# Side-chain swaps in a minibinder against a Mesorhizobium RCK N-terminal domain-containing protein

Target sequence: MGGGGGGGYSPPINLDKLTEKANQRIQGAFQGKQLVVFVCHRVDAGDLRRRIDASVFREREYVIVTDPALIDEECAKAGLVVCFVSKSEEHSLVDNAIKIASELKKQTIFVHASEQYSMPNYVLQFRVRNVSWAQFLEIFVG

Starting binder: MLSKEEKVGFVIAEAYLKATKEQRERFKDKLEKIKELAEKITAEDEEKIVELITLTFQIFYAVFEKEEELEEAKEKLKEVLQKILSQ

The two are predicted to dock like this:
């Protein structure tokens, strides 16, 4: 229990504090602190959650939407809409989210996580930016 | 012995082994800035230290897909910086 004695007012450098500042700087550059709305088919939700937990997004305010009834409400609150596909070949939910996000003028990105993913029709039609999960992380951490 | 730049470079090398060829090309400017900062950091200039950590963490977040690997890389960077700044 020797730690924690009263330090002077010129303490040694505190790298834990500085690394926390660096983390905040990375997260702040990523659209401030606004809500990130992920949309995916329920069969892909587990893969998405696993990837988020291993990434800088685990500390951001986010929601994963798999219920069509919640798309309008959640997209309206979003600062960024992320449409995610890994294994699903059914894209009605993602296509609906793309349409709604476009109508609301929300920043939208399509992210795929499988080498053999199926492309939602509205990604092409609405010219939504299309990236892999790795590219998505690079874009938003700088 | 190793320069400050080389010490930081060894911490980043593991991330480079995980990176694709395309990622390595995209990281070039970032790595050059990290090298420059590593030679210039001092305990009195916390902003340069935060900038170095920020740039390095951006590489780490892009390449490490496992939380354990990411946290280990972050700890290694802190250890190296502690040694550099204490000398």
């Amino acid at each position: 229990m020797g730690g924690g004695g009263g330090g002077g007012y010129s303490p040694p450098i505190n790298l834990d504090k500085l690394t926390e500042k660096a983390n905040q700087r990375i997260q702040g550059a990523f659209q401030g602190k606004q809500l990130v709305v992920f949309v995916c088919h329920r069969v892909d939700a587990g893969d998405l959650r696993r990837r988020i937990d291993a990434s800088v997004f685990r500390e951001r305010e986010y929601v994963i939407v798999t219920d069509p009834a919640l798309i309008d409400e959640e997209c309206a609150k979003a600062g960024l809409v992320v449409c995610f596909v890994s294994k699903s070949e059914e894209h009605s939910l993602v296509d609906n989210a793309i349409k709604i996000a476009s109508e609301l003028k929300k920043q939208t990105i399509f992210v795929h996580a499988s080498e053999q993913y199926s492309m939602p029709n509205y990604v092409l039609q609405f010219r939504v930016r299309n990236v892999s999960w790795a590219q998505f992380l690079e874009i938003f951490v700088g | 012995m190793l320069s400050k730049e080389e010490k930081v470079g060894f911490v980043i090398a593991e991330a480079y082994l995980k990176a694709t060829k395309e990622q390595r090309e995209r990281f070039k400017d970032k790595l050059e800035k990290i090298k420059e900062l590593a030679e210039k950091i001092t305990a009195e200039d916390e902003e340069k230290i935060v900038e170095l950590i920020t740039l390095t963490f951006q590489i780490f977040y892009a390449v490490f897909e496992k939380e354990e690997e990411l946290e280990e890389a972050k700890e290694k960077l802190k250890e190296v910086l502690q040694k550099i700044l204490s000398q």

All structures here were computed, so every effect on binding is a prediction rather than a measurement.

## Step 1: leucine in place of Glu67, proline in place of Leu81

Both swaps fell in binder helix 4, where Glu67 grazed the target's Asp53, Ala54 and Arg58, and Leu81 lay against its Leu15. With leucine and proline there, the predicted call was much worse, and the starting design remained the current lead. No reliable binding pose emerged. Proline lacks the backbone NH that a helix needs, making it the likelier culprit, although the swaps were not separated.

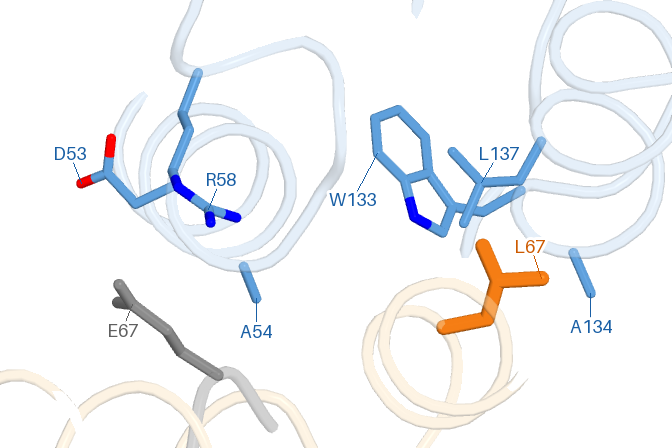
Leucine in place of Glu67, overlaid on the earlier pose near target Asp53, Ala54 and Arg58, with the old side chain gray, the new one orange and target residues blue. Each close-up shows one of several predicted models, with close polar atoms joined by dashes; the text goes by what most predictions agree on, which may be fewer bonds.

## Step 2: valine in place of Ile53, arginine in place of Tyr61

In binder helix 3, Ile53 rested on the target's Leu18, Thr19 and Ala22, while Tyr61 hydrogen-bonded to target Asn23 and contacted Ile26, Val56 and Val141. After these swaps, predicted affinity was far lower, and the complex could not be placed with confidence. Valine may have underfilled its site, or arginine may have brought charge among nonpolar side chains.

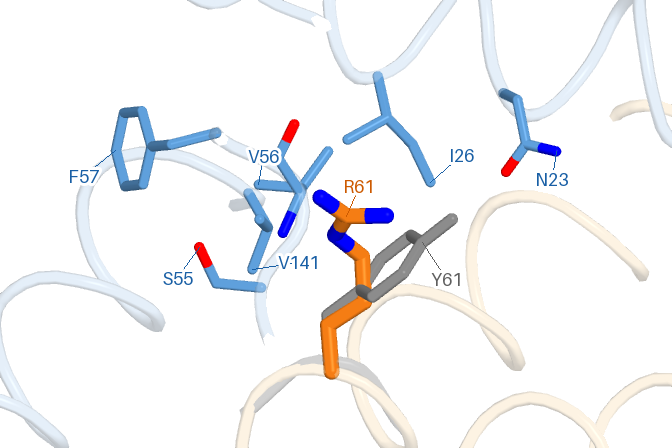
Arginine in place of Tyr61, overlaid on the earlier pose near target Asn23, Ile26, Val56 and Val141.

## Step 3: lysine in place of Gln23, glutamate in place of Gln58, asparagine in place of Tyr61

The binder's Gln23, in helix 2, hydrogen-bonded to target Glu138. Its Gln58 touched target Ile26 and Val141 and hydrogen-bonded to the Val141 backbone, close to Tyr61's site. These swaps, placed in the current lead, shifted predicted binding unfavorably and left the pose uncertain. Asparagine probably could not cover the tyrosine's surface, and charged glutamate cannot donate a hydrogen bond as glutamine does.

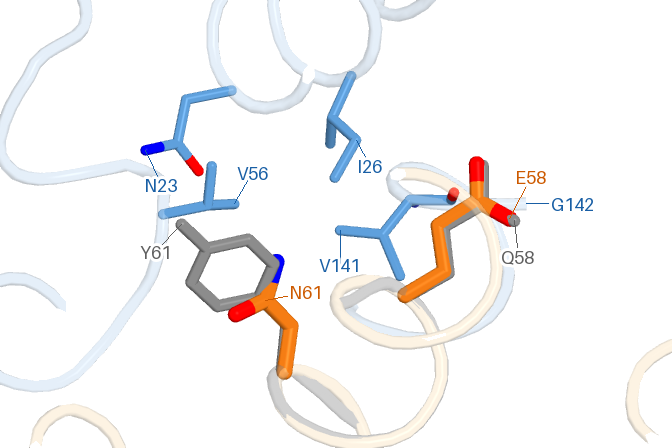
Asparagine in place of Tyr61 and glutamate in place of Gln58, overlaid on the earlier pose near target Asn23, Ile26 and Val141.

## Step 4: proline in place of Glu47, serine in place of Glu65, tyrosine in place of Glu71

The binder's Glu47 and Glu71 formed salt bridges with target Arg25 and Arg58 respectively, and its loop residue Glu65 brushed target Ala54. In this variant, modeled recognition of the target was poorer than in the current lead, with no dependable pose. Removing the arginines' acidic partners was a plausible cause, as was proline in helix 3.

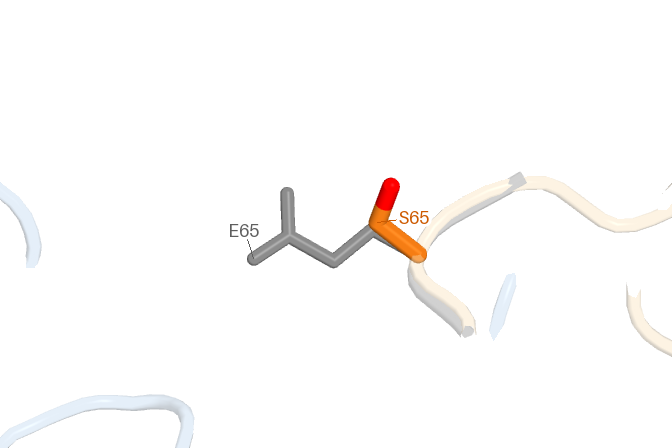
Serine in place of Glu65, overlaid on the earlier pose, with no target residue near enough to draw.

## Step 5: arginine in place of Lys30, histidine in place of Val50

The binder's Lys30 hydrogen-bonded to the backbone of target Gly142, and its Val50 nestled against target Leu18, Lys21 and Ala22. By the model's reckoning, the variant was a much weaker binder than the current lead. Its placement was unresolved. Arginine preserved the charge, so suspicion fell mainly on histidine, which is bulkier and more polar than valine.

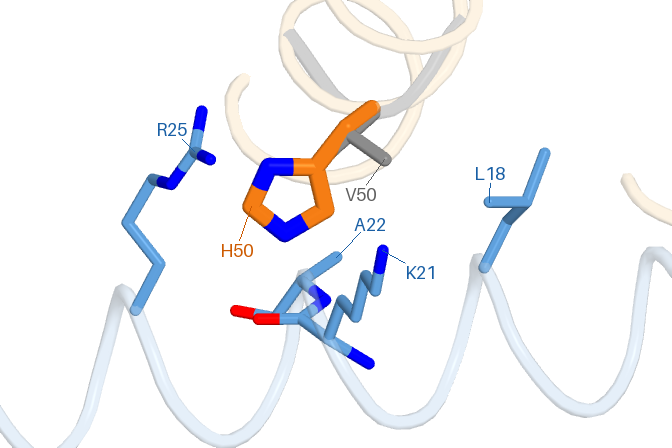
Histidine in place of Val50, overlaid on the earlier pose near target Leu18, Lys21, Ala22 and Arg25.

## Step 6: valine in place of Ile49, glutamine in place of Glu71, phenylalanine in place of Lys78

The binder's Ile49 leaned on target Leu18, its Glu71 paired with target Arg58, and its Lys78 bridged to target Asp16 while touching Thr19. Together, the swaps weakened predicted binding, and no trustworthy pose was found. Neither glutamine nor phenylalanine can form a salt bridge, which may have mattered alongside valine's shorter reach.

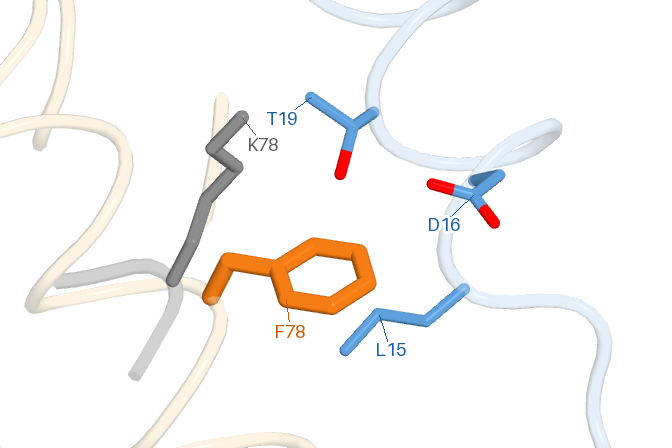
Phenylalanine in place of Lys78, near target Leu15, Asp16 and Thr19.

## Step 7: valine in place of Ala62, glutamate in place of Lys66

Ala62, in binder helix 3, only just reached the target's Leu137 and Glu138, and Lys66, in the following loop, had no lasting contact. The predicted call was better, and this variant became the current lead. Val62 now sat against both target residues, while Glu66 skimmed target Ala54. Valine's extra methyl groups probably filled a gap, though the charge reversal could also have helped.

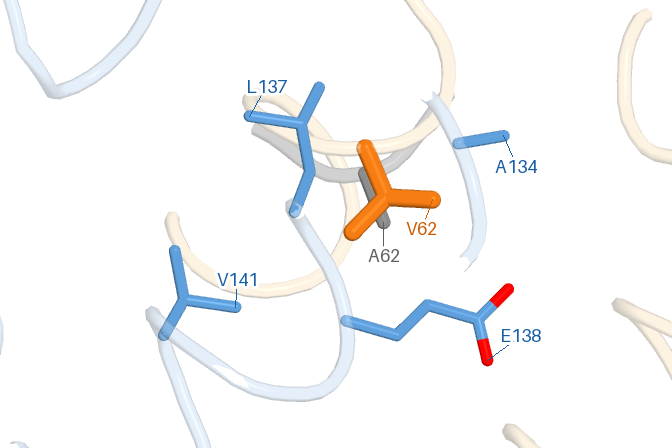
Valine in place of Ala62, near target Ala134, Leu137, Glu138 and Val141.

## Step 8: isoleucine in place of Leu52, arginine in place of Glu67, arginine in place of Lys76

In the current lead, Glu67 touched target Ala54 and formed a salt bridge with target Arg58, while the binder's Leu52 and Lys76 made no regular contact. After the swaps, predicted affinity was higher, and all three were carried forward. Ile52 and Arg76 stayed out of the interface. Arg67 lay along target Ala54 and Arg58, bringing like charges together. Its long side chain may have packed well enough to compensate, but the contacts did not clearly explain the gain.

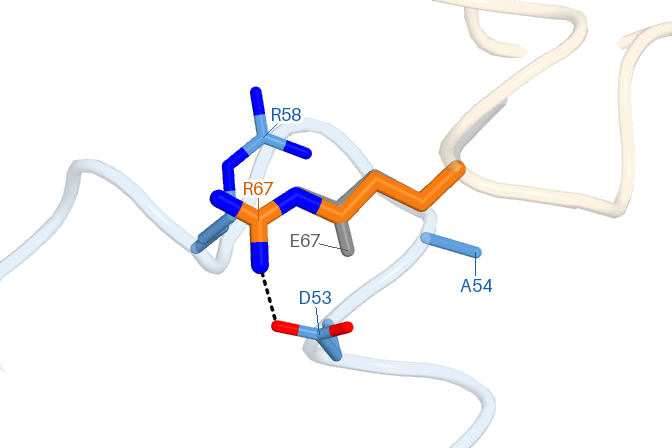
Arginine in place of Glu67, near target Asp53, Ala54 and Arg58.

## Step 9: proline in place of Lys21, lysine in place of Gln58

Lys21, in binder helix 2, had no persistent target contact, whereas Gln58 still met target Ile26 and Val141. Placed in the current lead, the swaps shifted predicted binding favorably, and both were kept. Pro21 remained clear of the target, and Lys58 reproduced the glutamine's contacts, including the backbone hydrogen bond. Lysine's charged amine may have been a better donor, but the unchanged contacts left the cause open.

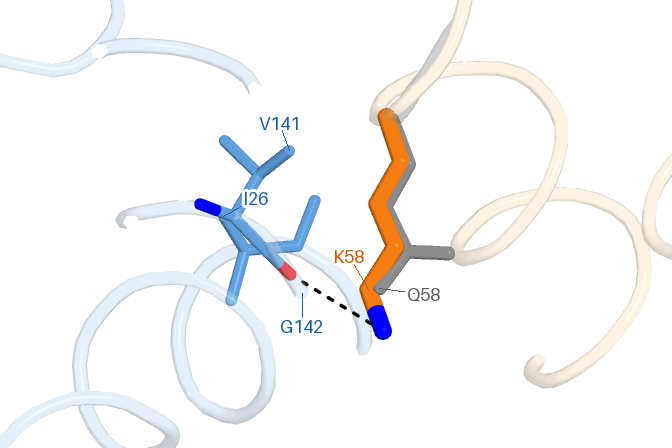
Lysine in place of Gln58, near target Ile26, Val141 and Gly142.

## Step 10: leucine in place of Ile53, glutamate in place of Lys58

The binder's Ile53 sat against target Leu18, Thr19 and Ala22, and its Lys58 engaged target Ile26 and Val141. In this variant, modeled recognition was far poorer than in the current lead, and no convincing pose appeared. As in step 3, glutamate probably lacked a donor for the target backbone. Leucine's different branching may also have spoiled the fit.

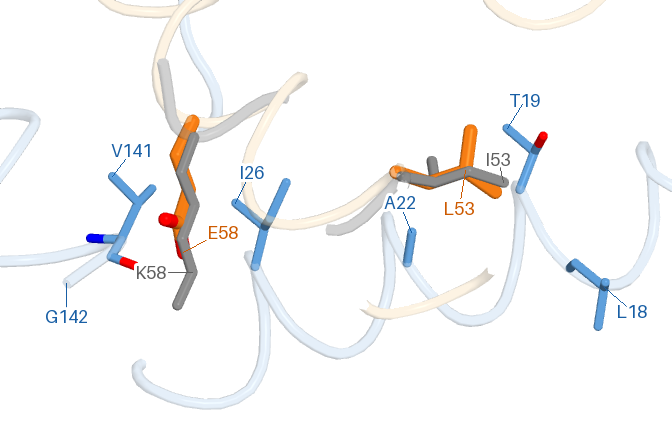
Glutamate in place of Lys58 and leucine in place of Ile53, near target Leu18, Thr19, Ala22, Ile26 and Val141.

## Step 11: tyrosine in place of Arg26, tryptophan in place of Tyr61

The binder's Arg26 formed a salt bridge with target Glu138, and its Tyr61 now lay among target Ile26, Ser55, Val56 and Val141. By the model's reckoning, the variant bound far more weakly than the current lead. The pose shifted: Tyr26 had no stable partner, and Trp61 met target Phe30 and Phe140 instead. The binder also lost its contacts from Lys30 to Gly142, Val62 to Glu138 and Arg67 to Ala54. Tryptophan may have been too large for the original site, with the missing salt bridge easing the move.

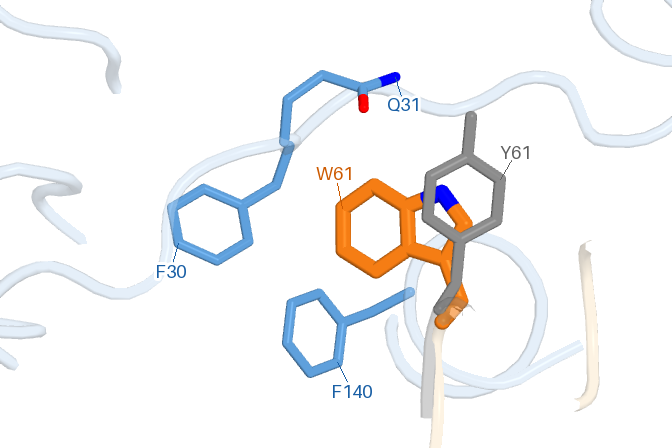
Tryptophan in place of Tyr61, with the old binder overlaid on the new pose, near target Phe30, Gln31 and Phe140.

## Step 12: glutamine in place of Lys58, alanine in place of Val62, glutamate in place of Arg67

These swaps restored starting residues where the binder's Lys58 met target Ile26 and Val141, Val62 met Leu137 and Glu138, and Arg67 met Ala54 and Arg58. They greatly weakened predicted binding. Gln58 retained only target Ile26, Ala62 and Glu67 lost steady contact, and the binder's Arg26 no longer nestled against Glu138. This suggested that the replaced residues had collectively helped seat the binder.

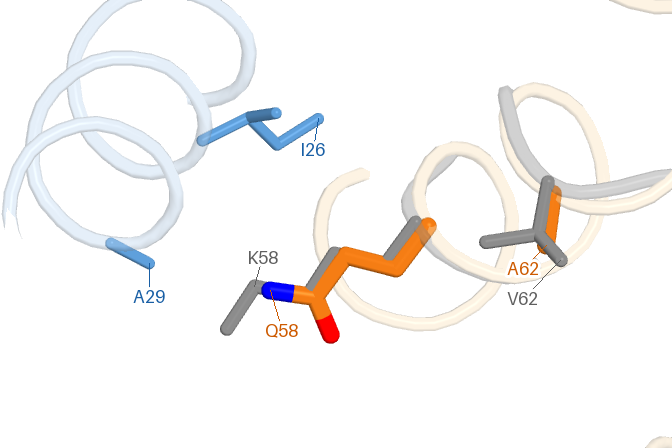
Glutamine in place of Lys58 and alanine in place of Val62, with the old binder overlaid on the new pose, near target Ile26 and Ala29.

## Step 13: glutamate in place of Arg67, glutamate in place of Gln82

In binder helix 4, Arg67 lay along target Ala54 and Arg58, and Gln82 touched target Leu15. With glutamate at both positions, the predicted call was worse. Glu67 regained the Arg58 salt bridge but left Ala54. Glu82 kept its Leu15 contact, which the binder's Lys78 now shared. Lost packing or the added negative charge may have outweighed the restored ion pair.

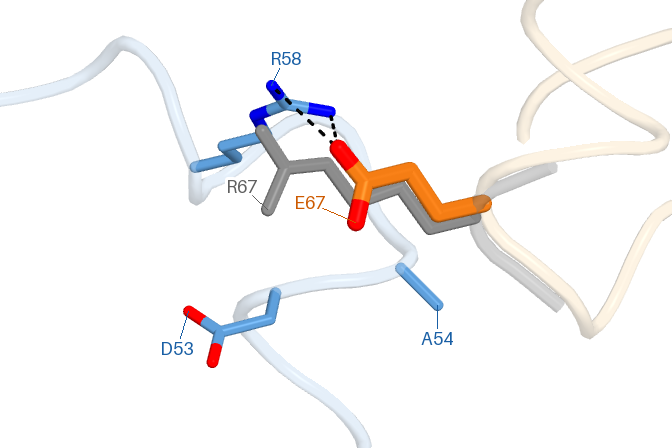
Glutamate in place of Arg67, near target Asp53, Ala54 and Arg58.

## Step 14: valine in place of Thr54, tyrosine in place of Phe57, glutamine in place of Lys58

Along binder helix 3, Thr54 touched target Ile26, Phe57 covered Thr19 and Asn23, and Lys58 met Ile26 and Val141. After the swaps, predicted affinity was much lower. Val54 moved to target Ala22 and Arg25, Tyr57 traded Asn23 for Ile26, and Gln58 held only Val141. The binder's Ile53 lost Thr19 and its Tyr61 lost Ile26. New helix 4 contacts with target Leu15, Asp53 and Ala54 apparently could not offset this disturbed central packing.

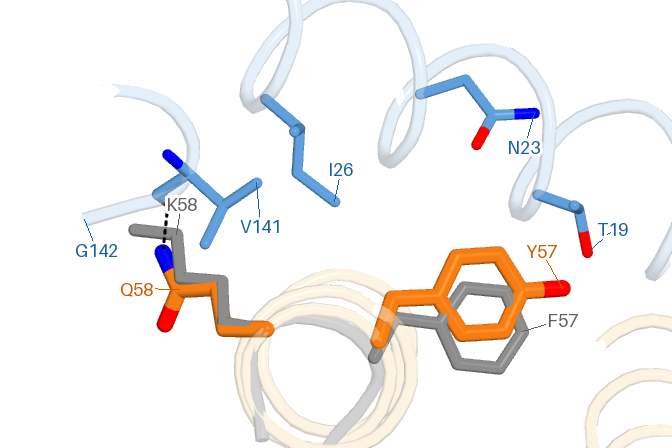
Tyrosine in place of Phe57 and glutamine in place of Lys58, near target Thr19, Asn23, Ile26 and Val141.

## Step 15: methionine in place of Arg26, glutamate in place of Val50, histidine in place of Tyr61

The binder's Arg26 paired with target Glu138, Val50 touched Leu18, Lys21, Ala22 and Arg25, and Tyr61 filled the site around Ile26 and Val141. Placed in the current lead, the swaps shifted predicted binding very unfavorably.

Met26 lay against target Ala134, Gln135 and Glu138, while the binder's Lys30 took over the Glu138 salt bridge. Glu50 replaced Glu47 as the partner of target Arg25 but left Leu18 and Ala22. His61 kept only target Ile26 and Val56, and Val62 lost Leu137. The salt bridges had simply changed hands, so lost nonpolar packing seemed the likelier cost, despite small gains elsewhere.

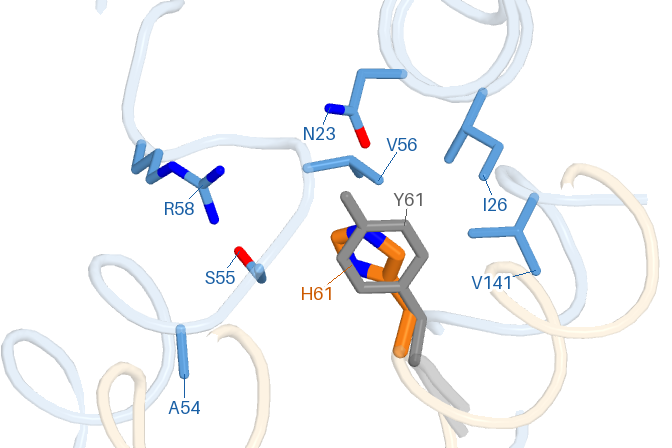
Histidine in place of Tyr61, near target Ile26, Ser55, Val56 and Val141.

## Step 16: asparagine in place of Arg26, tryptophan in place of Glu47

The binder's Arg26 and Glu47 formed salt bridges with target Glu138 and Arg25 respectively. With both replaced by neutral residues, modeled recognition was far poorer than in the current lead, and the pose was uncertain. Losing both ion pairs was a likely reason, perhaps compounded by tryptophan's bulk.

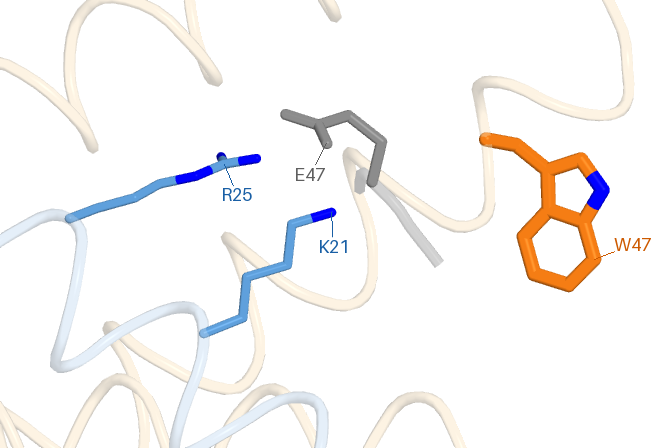
Tryptophan in place of Glu47, overlaid on the earlier pose near target Lys21 and Arg25.

## The resulting design

The best design overall came from step 9 and carried Pro21, Ile52, Lys58, Val62, Glu66, Arg67 and Arg76. It was predicted to bind far better than the starting design, with a confidently modeled interface.

Final binder: MLSKEEKVGFVIAEAYLKATPEQRERFKDKLEKIKELAEKITAEDEEKIVEIITLTFKIFYVVFEEREELEEAKERLKEVLQKILSQ

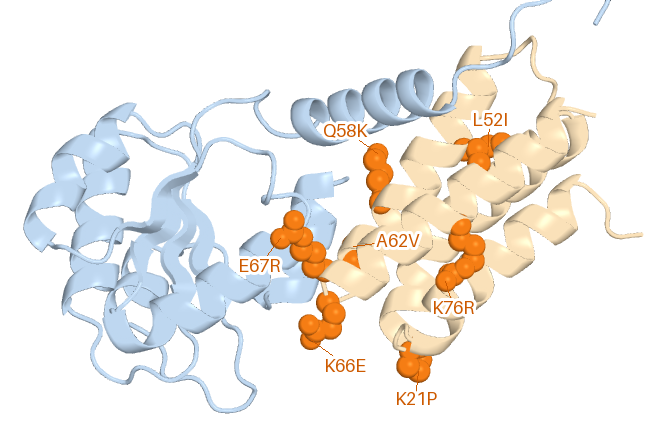
The whole final complex, with the target pale blue, the binder pale orange and side chains that differ from the start as orange spheres.

## What this target wants from a binder

The predictions favored a closely fitted, largely nonpolar face on binder helix 3. Ile49, Val50, Ile53, Thr54 and Phe57 covered the target helix from Leu18 to Ile26. Tyr61 supplied a ring of suitable size among target Ile26, Val56 and Val141, Val62 reached Leu137, and Lys58 offered a hydrogen-bond donor to the Val141 backbone. From helix 4, Leu81 and Leu85 covered target Leu15 and Ile13.

Around this face, the favored design paired binder Arg26 with target Glu138, Glu47 with Arg25, Glu66 with Arg50 and Lys78 with Asp16, while Lys30 hydrogen-bonded to Gly142. Binder position 67 was the exception to charge matching, since designs with arginine fared better there despite the nearby target Arg58.

The predictions disfavored variants with proline at binder position 47 or 81, polar residues at 50, glutamate at 58, neutral residues at 26 or 47, or any tested replacement for Ile53 or Tyr61. Because swaps always came in groups, these preferences remained inferences about individual positions.